# A nanobody against a zinc finger CCCH domain-containing protein

The target is zinc finger CCCH domain-containing protein 48-like from Pentapetalae, possibly just one domain of it: MSVLCWDNYLLSCSLDQTIKVWASASTGAGEIEVIYTQNEDHGVLALKGMHDMEGKPILLCACNDDTVHLYELPTFVERGKIYSRREVLVLQVAPTHGLFFTGDGAGTLSVWKWSGESKQALL

The starting binder is a nanobody: QVQLQESGGGLVQPGGSLRLSCAASGSTSSIDINGWYRQAPGKQRELVAAINSGGGTNYADSVKGRFTISRDNAKNTVYLQMNSLKPEDTAVYYCTALVWRDSAHYWGQGTQVTVSS

The predicted pose of the binder on its target:
């Protein structure tokens, strides 16, 4: 389970195969409520946010099937998917345009650069 | 602002089909995700199907392979084709529009679907 803050929203992931988007309830009591659920085919381990080279918000979604999905927010249009050799346990985003890192269950650190319609591993 | 109006609900026998329609008006170009939710008596509402601006779809496991969401952008209308209906599909179905910049999830009035012999 992981939680990400983006704008005025919270995004959460779960092994129940969902990503949930939460917003403040209009009651003003500090309540939050689920306003959208993205159903995945596998358990979701981690979320991280980045921006692509055009400044568009991208959600990185590591699943327990050794993949990372890249979704454009707020529409959840899938922009890409990467395959890791082992389950990705750690996601980290660099300040550099479209650069991110994955750490897998075997201890391998991989560096990825997302360049529009394609992606490349630098290691 | 977005207004949504559902139609197409009704009574149908098990194994039958229905097509729900959702007409949208107002600021429809601002909609990020269109969806269908349902709520059966005594249960919490649940997402049934959603369609994003790129045409990607998202279904609840209970309806995969039986229900299809689609969108006609020229008519500003979203459809839910429901096939192989079961009694457990009985619920009020709501069409929805998520507009992220408004922090808003717009809902229609709901249409009743009843699956019974």

Residues are numbered sequentially along each chain, without an antibody numbering scheme. All structures and outcomes here are computed, and none has been confirmed by experiment.

The site combines a target strand running through Ile35, Tyr36 and Thr37, a loop bearing Pro74 and Thr75, and a patch around Tyr9 and Val21. In the starting model, the nanobody's CDR1 rests against the loop and Tyr36, CDR2 follows the strand and reaches Phe76 and Val77, and CDR3 covers Tyr9. Each candidate is compared with the baseline, the best design up to that point, which is initially the starting nanobody.

## CDR2 and the edge of CDR3

The first candidate is N52K. The binder's Asn52, in CDR2, hydrogen-bonds to the backbone of target Phe76 and lies against Val77. Predicted affinity falls sharply. The model cannot place the lysine variant with confidence, so there are no new contacts to read. A long, charged side chain is probably a poor substitute for a short amide that reaches the target's backbone.

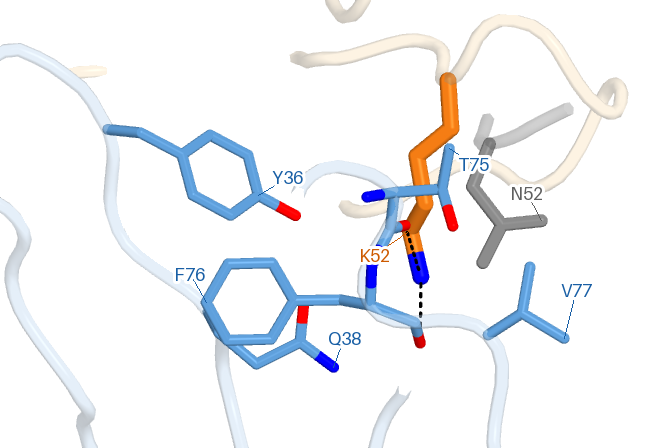
N52K near target Tyr36, Phe76 and Val77, with the old side chain gray, the new one orange and target residues blue. In every panel, a dashed line is a polar contact in that particular model; the discussion ignores those that don't recur across predictions.

S103L replaces a CDR3 serine that only grazes target Tyr9. Computed binding goes down, and no reliable binding arrangement emerges. So faint a contact does not explain the loss, though leucine might disturb the shape of the loop.

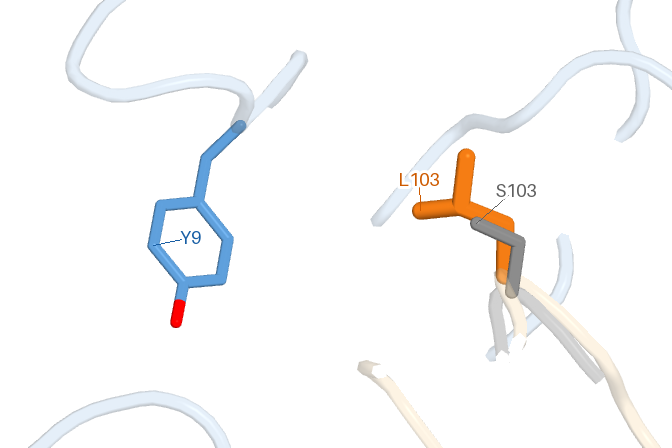
S103L beside target Tyr9.

S53K changes a CDR2 serine at the fringe of target Thr75 and Val77. The replacement is predicted to be tolerated, with no clear gain or loss. Lysine settles against Thr75, and its charged tip can presumably stay in solvent. The baseline keeps serine.

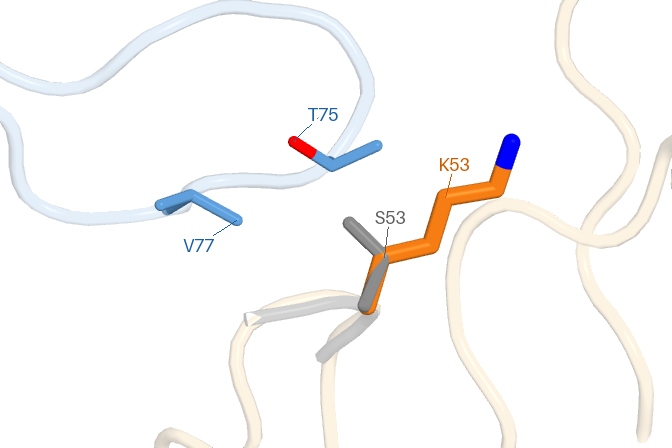
S53K with target Thr75 and Val77.

N52F puts an aromatic ring where the binder's asparagine bonds to the backbone of target Phe76. This candidate is less likely to bind, by the model, and its placement is uncertain. Phenylalanine needs more room and has no side-chain hydrogen-bonding group, either of which could matter.

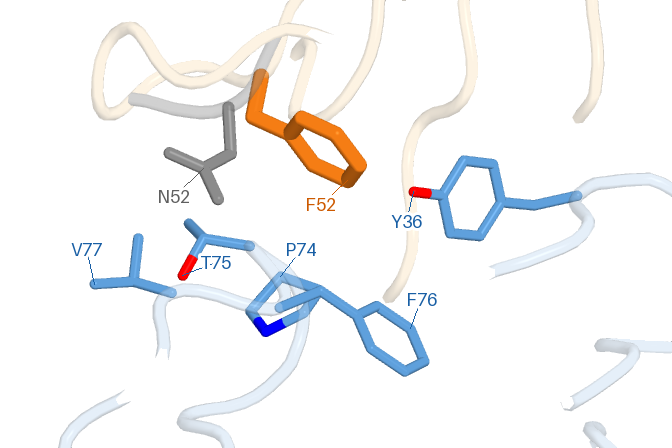
N52F among target Tyr36, Pro74, Thr75 and Phe76.

N52Q keeps the amide that meets the target's Phe76 backbone but sets it one carbon farther out. The replacement is predicted to be very damaging, and again the model finds no dependable fit. Since even this close relative fares badly, the position seems to need asparagine's length as well as its chemistry.

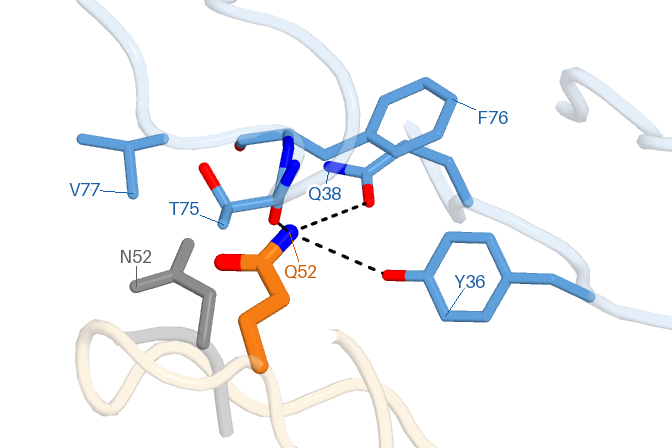
N52Q near target Tyr36, Thr75, Phe76 and Val77.

## CDR1 beside the target's Pro74

D32S removes the charge from the binder's Asp32, which lies against target Pro74 and Thr75. Computed binding is essentially unchanged. Serine keeps the Pro74 contact and gives up Thr75, suggesting that neither the charge nor the Thr75 contact contributes much. Aspartate stays in the baseline.

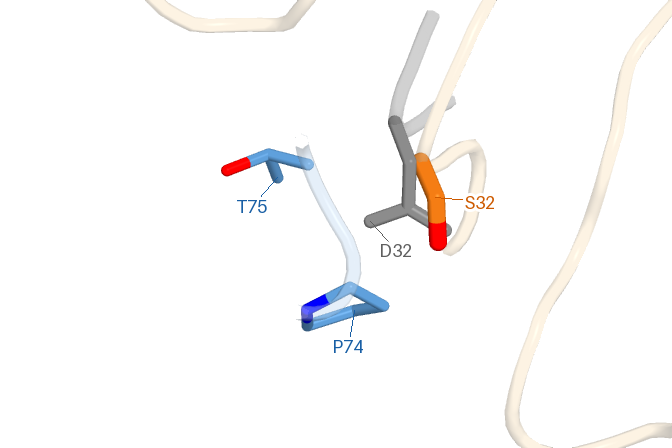
D32S beside target Pro74 and Thr75.

I33F changes the neighboring CDR1 residue, an isoleucine touching target Tyr36 and Thr75. Predicted affinity rises greatly, and this candidate becomes the baseline. Phe33 contacts target Tyr36 and Pro74, and the whole nanobody shifts on the site. A flat aromatic face plausibly fits those two rings better than a branched chain does.

The shift also engages the framework. Binder Tyr37 now hydrogen-bonds to the backbone of target Val34, binder Leu47 leans on that same valine, and binder Arg45 forms a salt bridge with target Glu33. Meanwhile, binder Asp32 leaves Thr75, and Asn52 releases Phe76 and Val77 to take up new partners. The benefit may therefore come from the new orientation as much as from the ring's own contacts.

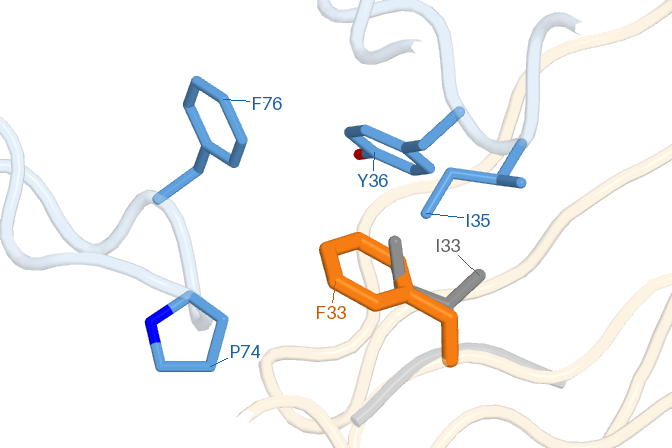
I33F with target Ile35, Tyr36, Pro74 and Phe76, the old binder laid onto the new pose.

## Around the target's Tyr36

A50S adds a hydroxyl to a CDR2 alanine that sits against target Tyr36. Computed binding goes down. Serine still touches the ring, but binder Asn58 loses its Tyr36 contact and its hydrogen bond to the Thr37 backbone, bonding to target Asn39 instead. A polar group may be unwelcome in this snug spot, where a methyl group needs no hydrogen-bond partner.

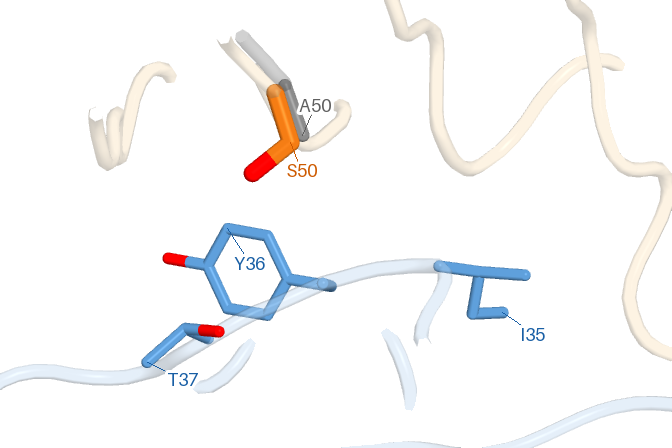
A50S near target Ile35, Tyr36 and Thr37.

N52P revisits the binder's Asn52, which in the shifted pose rests on target Tyr36 and hydrogen-bonds both to it and to the Thr75 backbone. Predicted affinity falls steeply. Proline keeps the ring contact but makes neither bond. Binder Phe33 gains a contact with target Phe76, and Trp100 a hydrogen bond to target Asp7, evidently without compensating. Asparagine's compact polar contacts appear important in both poses, and proline may also strain CDR2.

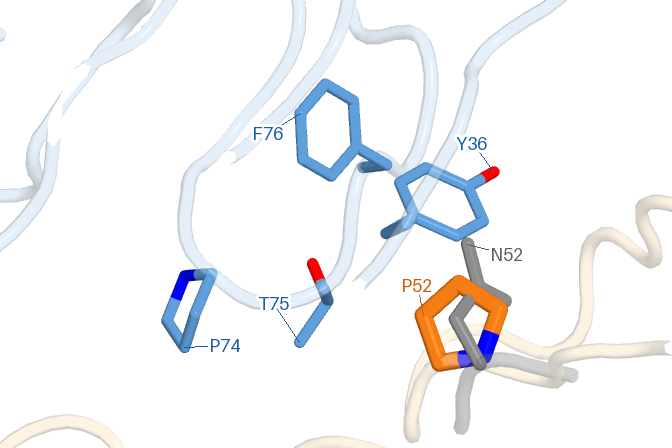
N52P among target Tyr36, Pro74, Thr75 and Phe76.

F33Y adds a hydroxyl to the binder ring that meets target Tyr36 and Pro74. The replacement is predicted to be tolerated, leaving the baseline as it is. Tyrosine keeps both contacts, reaches target Ile35 and hydrogen-bonds to the Pro74 backbone, while binder Asn58 slips off Tyr36. The shared ring probably does the work, since a new hydrogen bond often only repays the cost of shedding water.

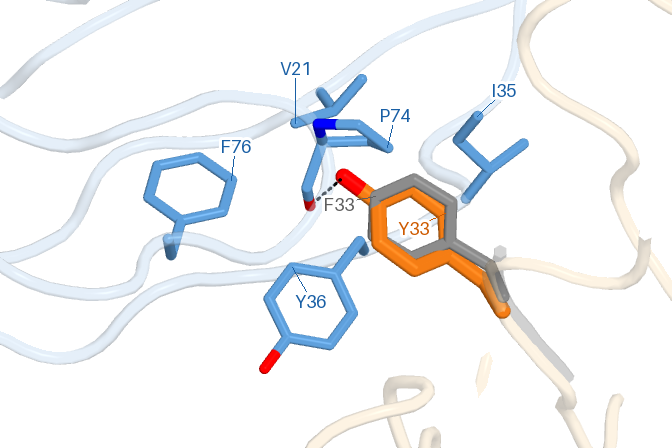
F33Y with target Val21, Ile35, Tyr36 and Pro74.

F33L exchanges that ring, between target Tyr36 and Pro74, for a branched hydrocarbon. The candidate is much less likely to bind, by the model, and has no trustworthy docked position. Together with the original isoleucine, leucine suggests that hydrophobicity alone is not enough here.

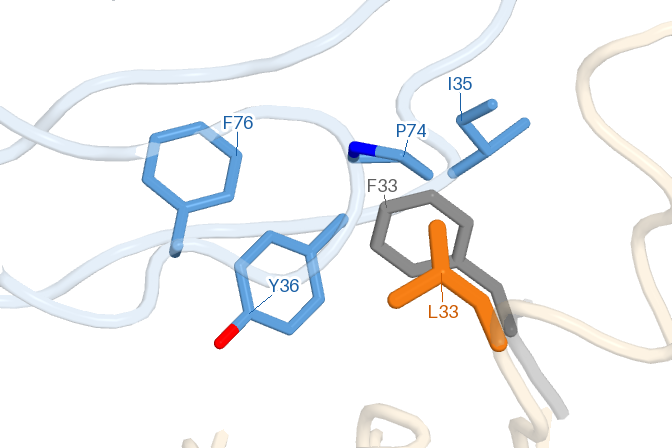
F33L near target Ile35, Tyr36, Pro74 and Phe76.

## Where CDR1 meets CDR3

D32M gives a long, nonpolar side chain to the binder's Asp32, which now touches only target Pro74. The replacement is predicted to be damaging. Methionine keeps Pro74 and reaches target Tyr9, while binder Phe33 gains Val21 and Ile35, and Asn52 gains packing against Thr75. In CDR3, however, Leu98 leaves Tyr9, and Trp100 loses both its backbone hydrogen bond to Tyr9 and its contact with Val21. Methionine may be crowding the adjacent loop.

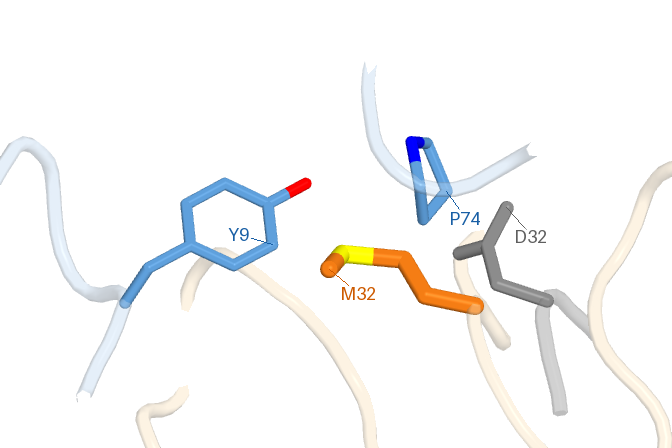
D32M beside target Tyr9 and Pro74.

V99I enlarges a CDR3 valine that scarcely reaches target Tyr9. Computed binding holds steady, and valine is retained. Isoleucine is just as distant, so the extra carbon probably has nothing on the target to engage.

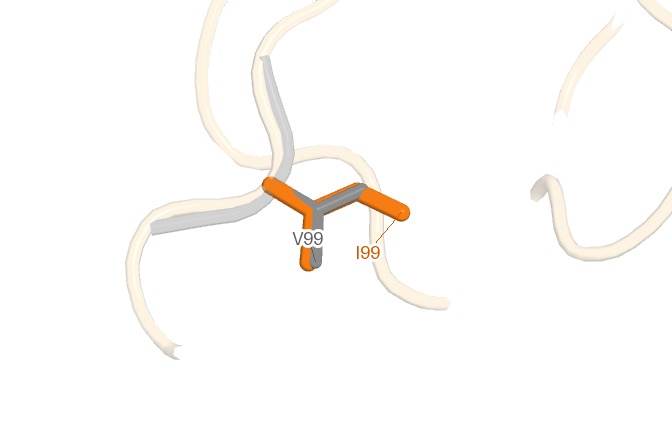
V99I, with no target residue close enough to be drawn.

D32I places a branched, nonpolar residue at the binder aspartate next to target Pro74. Computed binding goes down a long way. Isoleucine still meets Pro74, and binder His105 gains a contact with target Ile35, but Leu98 and Trp100 lose the same contacts as with methionine. Given that serine is tolerated in the earlier baseline, position 32 seems to prefer a small polar residue. The contacts do not show why isoleucine costs more than methionine.

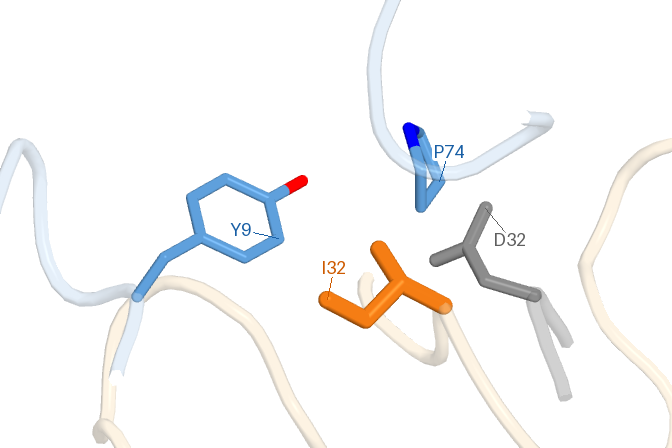
D32I beside target Tyr9 and Pro74.

## The flanks of CDR2

N58H replaces a CDR2 asparagine that touches target Tyr36 and Thr37 and hydrogen-bonds to the Thr37 backbone. Predicted affinity barely moves, so asparagine stays. Histidine retains only the packing against Thr37, while binder Phe33 picks up target Ile35. The hydrogen bond appears dispensable.

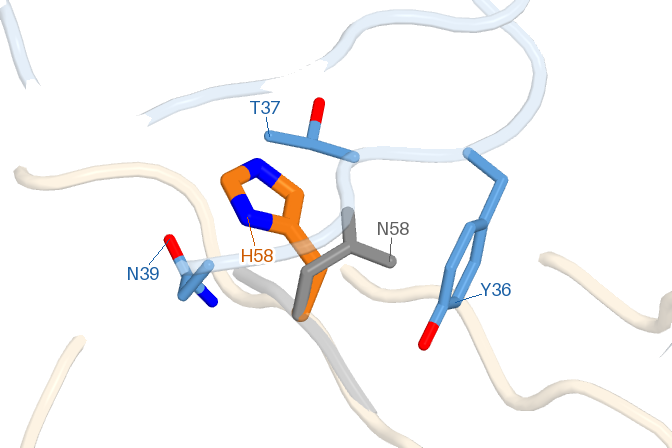
N58H with target Tyr36, Thr37 and Asn39.

S53V alters the binder serine that just brushes target Thr75. The candidate is about as likely to bind, by the model, and is not carried forward. Valine makes fuller contact with Thr75, as lysine does earlier. Since polar, charged and nonpolar residues all fare alike, this position is probably peripheral.

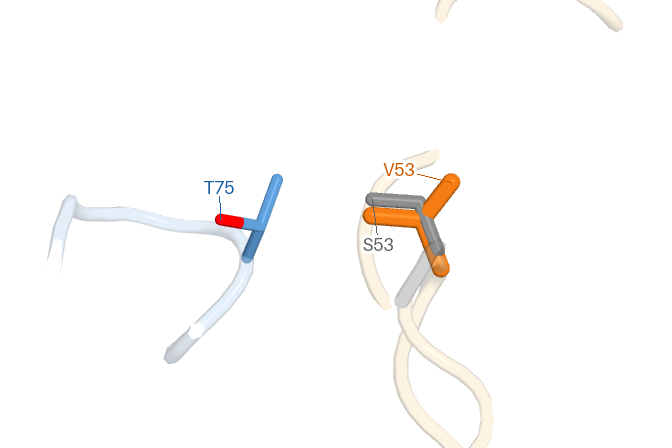
S53V beside target Thr75.

N58E brings a negative charge to the binder asparagine that contacts target Tyr36 and Thr37. Predicted affinity falls. Glutamate keeps only the Thr37 packing, just as the tolerated histidine does, so the lost hydrogen bond is an unlikely explanation. Charge is a better suspect, because the target's acidic Glu40 and Asp41 lie a little farther along the chain.

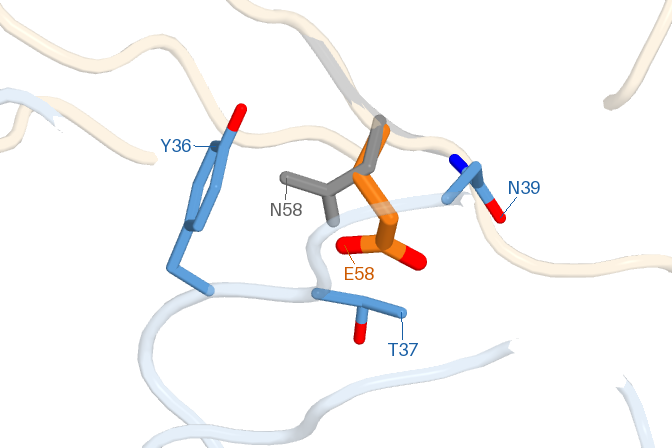
N58E with target Tyr36, Thr37 and Asn39.

## The surface from Pro74 to Tyr9

F33M substitutes a flexible, sulfur-containing chain for the binder ring that contacts target Tyr36 and Pro74. The replacement is predicted to be severely damaging. Methionine touches both of the same residues, binder Asn52 adds packing against Thr75, and binder Trp107 hydrogen-bonds to target Ser26. Having the same neighbors evidently does not guarantee the same fit. Across the five residues seen at position 33, a rigid, flat ring is what seems to distinguish the favored ones.

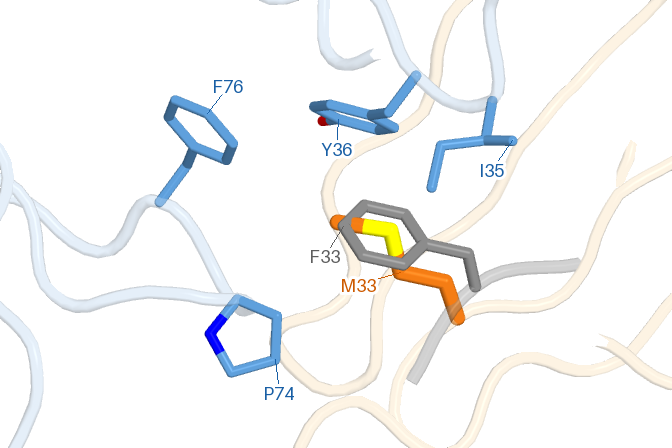
F33M near target Ile35, Tyr36, Pro74 and Phe76.

W100I replaces the large CDR3 tryptophan that lies against target Tyr9, Val21 and Pro74 and hydrogen-bonds to Tyr9 through its own backbone. Computed binding goes up strongly, and this candidate becomes the baseline. Isoleucine touches target Asn8 and Tyr9. Binder Phe33 now reaches Val21, and Asn52 both contacts Pro74 and hydrogen-bonds to its backbone. In exchange, binder Asn58 leaves Tyr36, Leu98 leaves Tyr9, and Ser103 loses a hydrogen bond to target Asn8.

Tryptophan's bulk may have been keeping CDR1 and CDR2 from seating fully, since they take over two of its partners. Its Tyr9 bond and Val21 contact also vanish with D32M and D32I, so those losses alone probably do not explain the poor predictions at position 32.

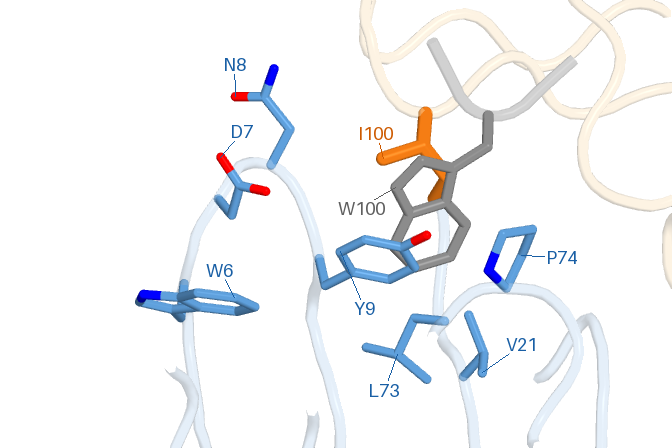
W100I among target Asn8, Tyr9, Val21 and Pro74.

## The resulting interface

The best design overall is I33F/W100I: QVQLQESGGGLVQPGGSLRLSCAASGSTSSIDFNGWYRQAPGKQRELVAAINSGGGTNYADSVKGRFTISRDNAKNTVYLQMNSLKPEDTAVYYCTALVIRDSAHYWGQGTQVTVSS

Its predicted affinity is far above that of the starting nanobody, and the model is confident about the interface.

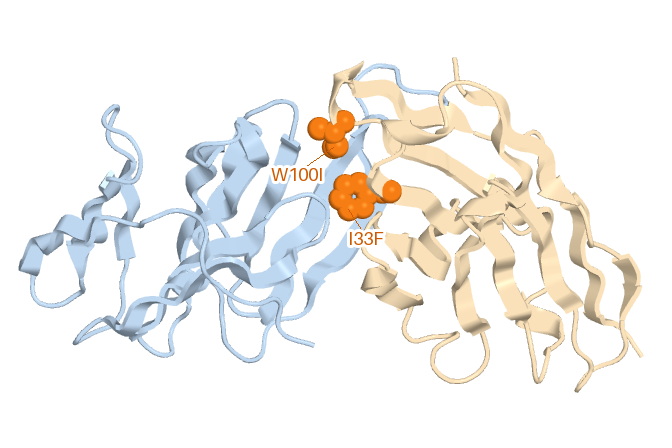
The whole final complex, target pale blue and binder pale orange, with side chains that differ from the start as orange spheres.

The predictions favor an aromatic residue at binder position 33, where phenylalanine meets target Val21, Ile35, Tyr36 and Pro74, and tyrosine does comparably well in the one baseline tested. They favor asparagine at 52, hydrogen-bonding to target Tyr36 and the backbone of Pro74 and Thr75, and alanine at 50 against Tyr36. At 100, they prefer isoleucine to tryptophan beside target Asn8 and Tyr9.

Around this core, the binder's framework residues Tyr37, Arg45, Leu47 and Trp107 hold the target's Ser26 and its strand from Glu33 to Ile35, while Leu98 and His105 of CDR3 cover target Ala23. None of these is varied, so their individual importance is unknown. Binder positions 53 and 99 accept the replacements tried without benefiting, as does 58 with histidine.

The predictions argue against nonaromatic chains at binder position 33, any of the tested substitutes for Asn52, larger nonpolar residues at 32, serine at 50, glutamate at 58 and leucine at 103. Above all, they favor a flat ring and a short amide fitted around the target's Tyr36 and Pro74, with neighbors small enough to leave them room.